A protein surface made largely of small, nonpolar side chains poses a particular problem for a binder. It offers few charges or hydrogen bonds to fix a partner in place, so recognition must depend heavily on shape. The site considered here, on an HD domain-containing protein from Brucella, is of this kind: a helical stretch rich in alanine, glycine and other nonpolar residues, with charged groups at its margins.

The target sequence is: MIDVMAMAFAIGAHAAIDQRRKYTGDPYIVHPRAVVKILRDHGINDPHVIGAAWLHDVVEDTQVTIEQIETTIGPRIGHMVSELTNVPLEFGNRRARLWENLRRSGFASPDSQNIKLADLIDNTRSIVQYDPKFAPKYLEEKADTIDVLTRAKPLLIETARKTLQAGWDQLKNKS

The starting binder, a 69-residue miniprotein with three helices, is: QSREDLRRKFLRFMDRLLRRFRSSGHGSDGEDFRRAARRLVERFDDDDPDRRFFREFLEHFDELFEEDQ

All structures and binding outcomes described here come from computation, not measurement. Each variant is made from the best design so far, called the template, and is compared with it.

The first variant is D15G. Binder residue D15 lies in helix 1 and has no consistent contact with the target. The variant scores far below the template, and the calculation finds no reliable bound arrangement. Lost contacts cannot explain this. Glycine makes a helix more costly to fold, so it may undermine the structure that positions the neighboring interface residues.

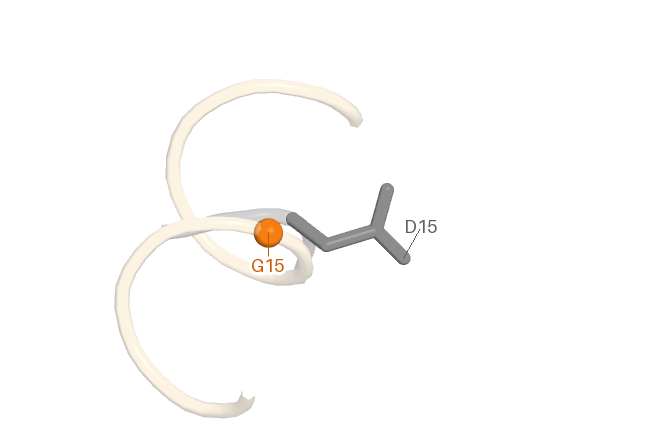
The D15G site, with no target residue near enough to draw; in the close-ups the old side chain is gray, the new one orange and target residues blue. These views use one predicted model apiece and draw its polar contacts as dashes; the text follows the consensus of the predictions, so the two can differ.

F57H alters helix 3, where the phenylalanine lies against target A8, I11 and G12. The calculation strongly disfavors it, leaving the binder's position uncertain. Histidine is also flat and aromatic, but its ring nitrogens need hydrogen-bonding partners, which this nonpolar patch probably cannot supply.

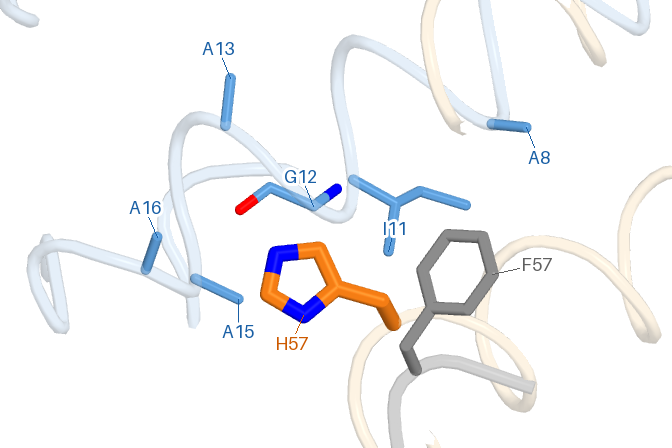
F57H overlaid on the template's pose, with target A8, I11, G12, A13, A15 and A16.

In helix 2, F33E replaces a ring that covers target M1, V4, M5 and A8. This variant is a much poorer predicted binder and has no dependable docking geometry. The likely cost is twofold: nonpolar packing disappears, and a carboxylate would have to shed its water to occupy the same place.

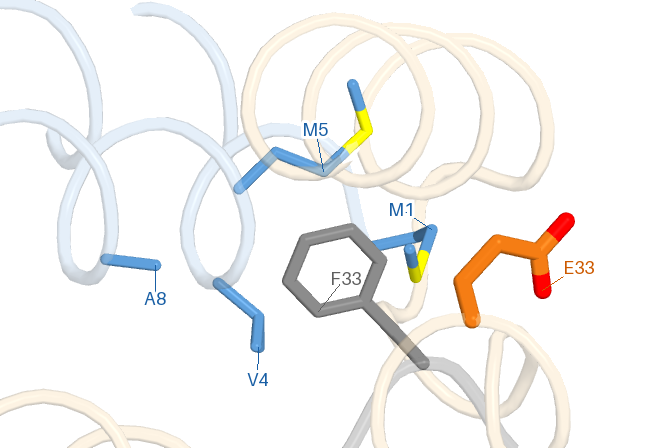
F33E overlaid on the template's pose, with target M1, V4, M5 and A8.

F53W enlarges a helix 3 side chain that rests on target G12, A15 and A16. The mutation is predicted to destabilize the complex severely, and no convincing binding mode emerges. Such small target residues let a ring approach the backbone closely, which may leave little room to accommodate the larger indole.

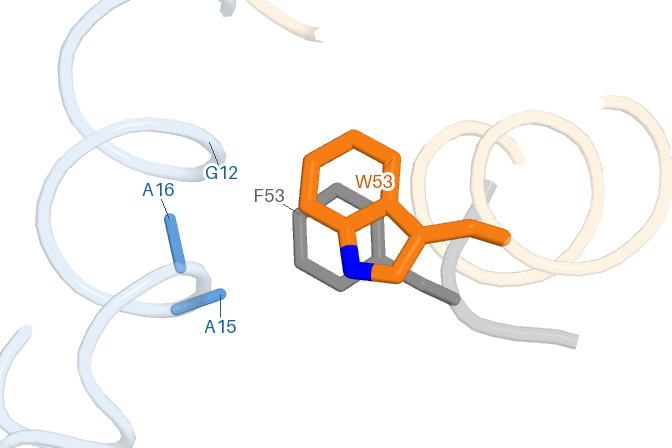
F53W beside target G12, A15 and A16.

F53L puts a smaller, branched side chain over the same glycine and alanines. It too scores far below the template, without a well-defined complex. Since both replacements are hydrophobic, the position appears to require something more specific, plausibly the size and flat face of a phenyl ring.

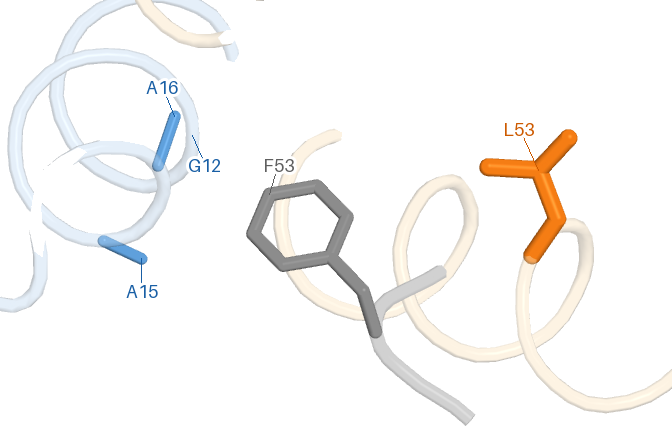
F53L overlaid on the template's pose, with target G12, A15 and A16.

S28R changes a residue in the loop before helix 2, where serine only grazes target M1. The variant scores about level with the template, which is retained. Arginine makes the same marginal contact, and its long side chain can probably remain in solvent.

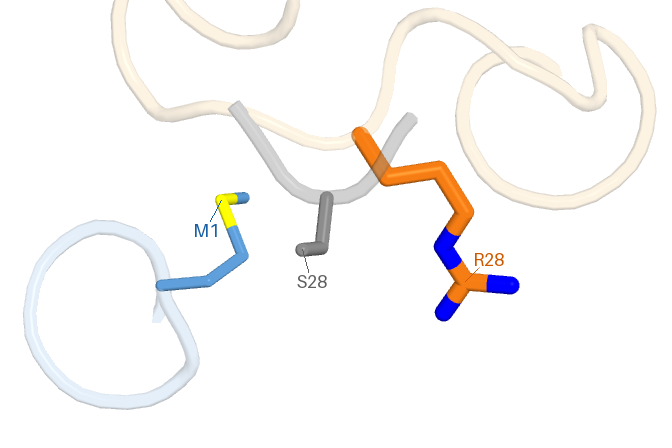
S28R near target M1.

Near the start of helix 1, L6P replaces a leucine that contacts target A16. The variant is expected to be a far weaker binder, and its placement on the target is unresolved. Proline lacks an amide hydrogen and restricts the backbone, so it may distort the helix as well as removing the leucine's packing.

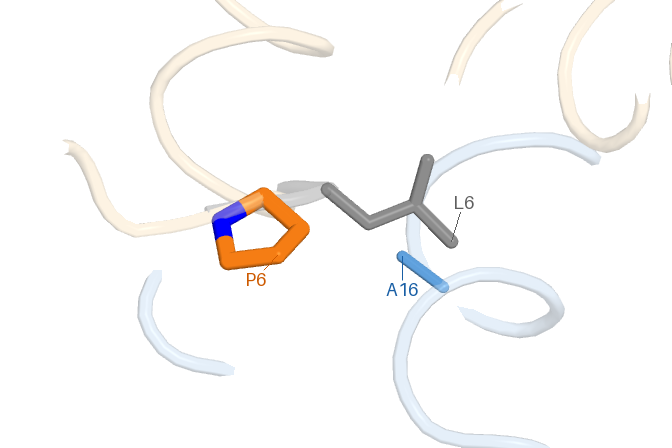
L6P near target A16.

L11R, also in helix 1, exchanges a leucine lying against target F9 for arginine. It is heavily disfavored by the calculation, which again yields no trustworthy complex. Although arginine can interact with aromatic rings, here its charged tip is presumably a poor substitute for a compact hydrocarbon surface.

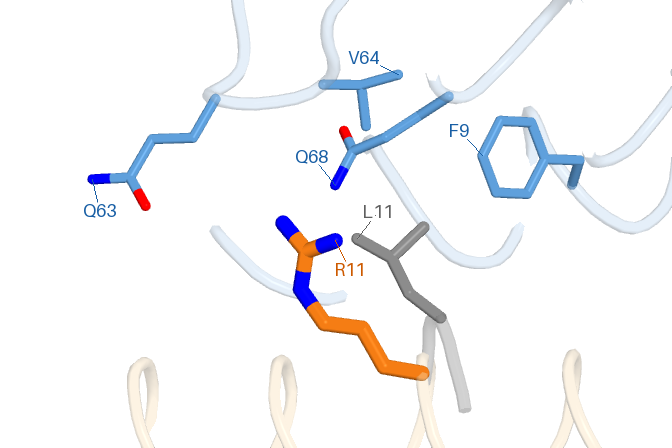
L11R with target F9, Q63, V64 and Q68.

L18V shortens a helix 1 side chain that touches target M5 and T72. This variant is a better predicted binder and becomes the template. Valine keeps both partners. Elsewhere, binder F21 gains contact with target M5, while binder F33 loses target A8 and binder L64 loses target M7. The smaller side chain may let the helices settle differently around M5, although these mixed changes do not establish the cause.

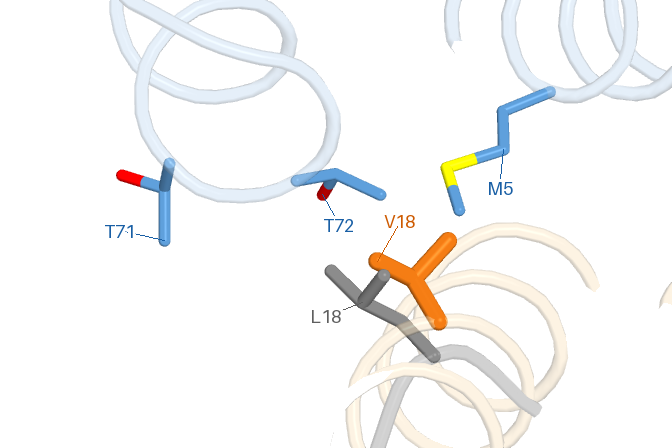
L18V with target M5, T71 and T72.

On the L18V template, G30F adds a ring to helix 2 where glycine lies just within reach of target M1 and V4. The variant scores far below the template. The phenylalanine does pack against M1 and V4, and binder F33 recovers target A8, but binder F21 loses target M5 and binder L64 loses target W54. The added bulk seems to shift the binder, showing how a local gain in packing can carry a cost at distant positions.

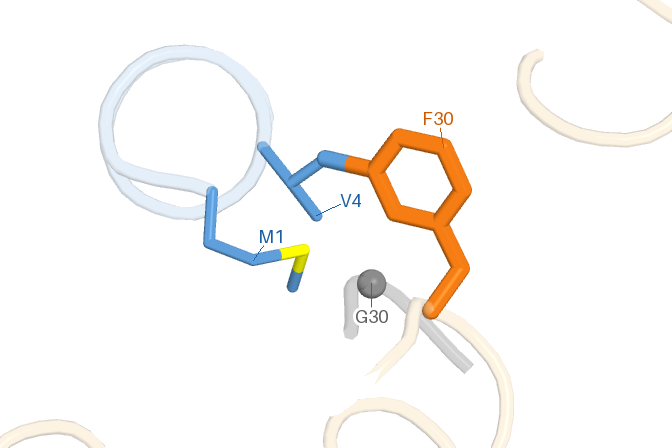
G30F against target M1 and V4.

F65V reduces a side chain near the end of helix 3 that contacts target V4 and M7. The calculation disfavors the change. Valine scarcely reaches either residue, and the probable loss of buried surface is not offset by a salt bridge that appears between binder R3 and target D18.

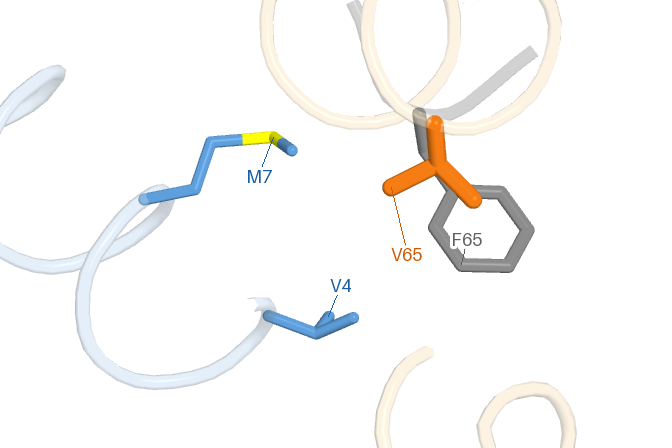
F65V near target V4 and M7.

One helical turn earlier, F61M replaces a ring spanning target V4, M7, A8 and I11. The result is a poorer predicted binder. Methionine retains only A8. Other binder residues make new contacts, F33 with target A8, H60 with target I11 and L64 with target M7, but these apparently cannot substitute for a broad, rigid ring that covers the whole patch.

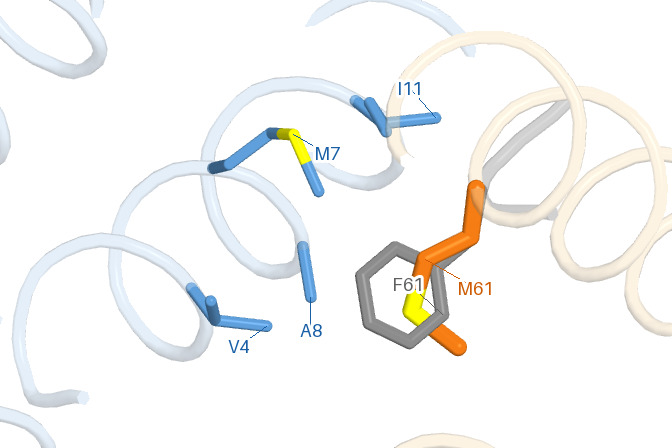
F61M with target V4, M7, A8 and I11.

F10N introduces a small amide into helix 1, in place of a ring that lies on target F9 and G12. It is predicted to destabilize the complex greatly, and no bound orientation can be assigned with confidence. Asparagine is probably both too short and too polar to cover this surface.

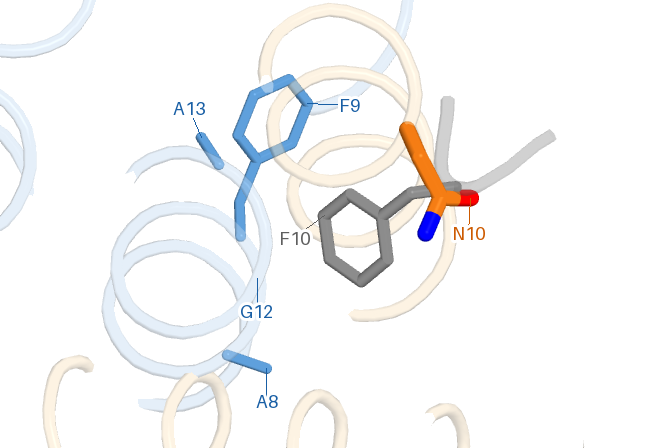
F10N overlaid on the template's pose, with target A8, F9, G12 and A13.

S28D returns to the loop serine, which in the present template packs against target M1. The variant scores above the template and replaces it, so L18V/S28D is carried forward. Aspartate makes the same contact, leaving the improvement unexplained by packing. Its carboxylate might stabilize the start of helix 2, where negative charge is generally favorable and which arginine would not help, but this is conjecture.

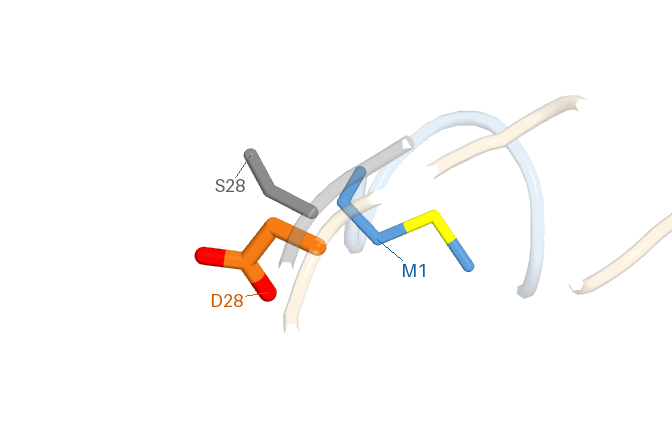
S28D beside target M1.

F10H places an imidazole where the template's phenylalanine contacts target F9, G12 and A13. This variant is expected to be a weaker binder. Histidine preserves those contacts and forms hydrogen bonds to the backbone of F9 and A13, while binder F57 loses target G12. The hydrogen bonds may not repay the cost of burying a polar ring. Taken with the larger penalty for asparagine, the result suggests that both ring shape and nonpolar character matter here.

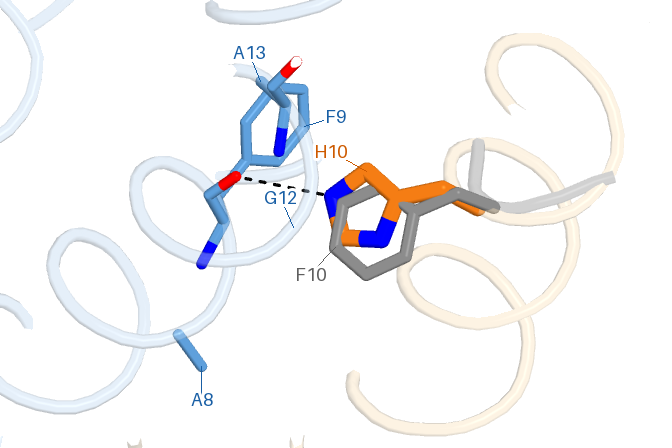
F10H with target A8, F9, G12 and A13.

D68Q removes a charge at the end of helix 3, where the aspartate forms a salt bridge with target R40 but also lies near the like charge of target D3. The mutation is favored by the calculation and is kept. Glutamine hydrogen-bonds to R40 and packs against target W54, and binder E67 gains packing against target R33. The neutral amide probably relieves repulsion from D3 while preserving a polar link to the arginine.

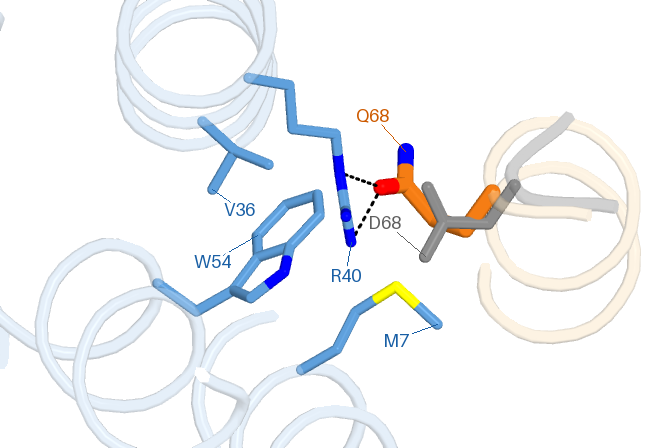
D68Q with target M7, V36, R40 and W54.

The best design overall is L18V/S28D/D68Q, which scores far above the starting binder and has a confidently predicted interface.

Its sequence is: QSREDLRRKFLRFMDRLVRRFRSSGHGDDGEDFRRAARRLVERFDDDDPDRRFFREFLEHFDELFEEQQ

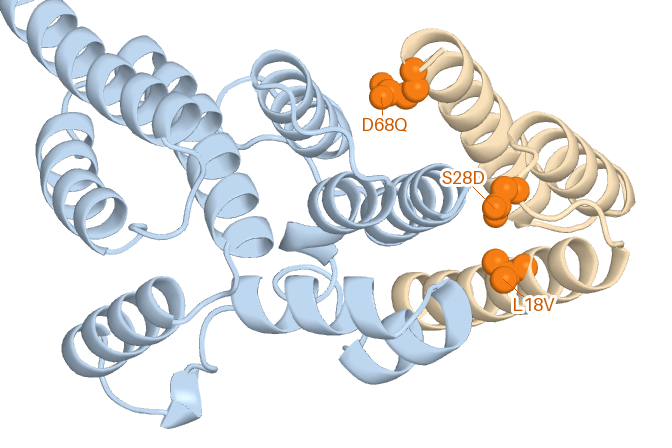
The final complex, with the target pale blue, the binder pale orange and the side chains that differ from the start shown as orange spheres.

For this target, the predictions favor a binder that lays phenylalanine rings over the small and nonpolar residues of the target's first helix. Binder F10 covers target F9, G12 and A13; F33 covers V4 and M5; F53 covers G12, A15 and A16; F57 covers A8, I11 and G12; F61 spans V4, M7, A8 and I11; and F65 reaches V4. Every replacement tried at these positions is disfavored, including the nonpolar ones. Aliphatic side chains complete the surface, with binder L6 on target A16, L11 on F9 and V64, and valine preferred to leucine at position 18, against M5 and T72. Binder M14, F21 and L64 also pack against the target, although their requirements are untested.

Polar groups are best placed at the margins. There the calculations favor aspartate at binder position 28 and neutral glutamine at position 68, which meets target R40 and W54 without bringing a negative charge near target D3. Binder E67 pairs with target R33, and binder R22 hydrogen-bonds to the backbone of target I73, though neither is tested by mutation. The predictions argue against polar or charged side chains in the nonpolar center, added bulk at binder positions 30 and 53, and glycine or proline within helix 1, even at a position that makes no lasting contact with the target.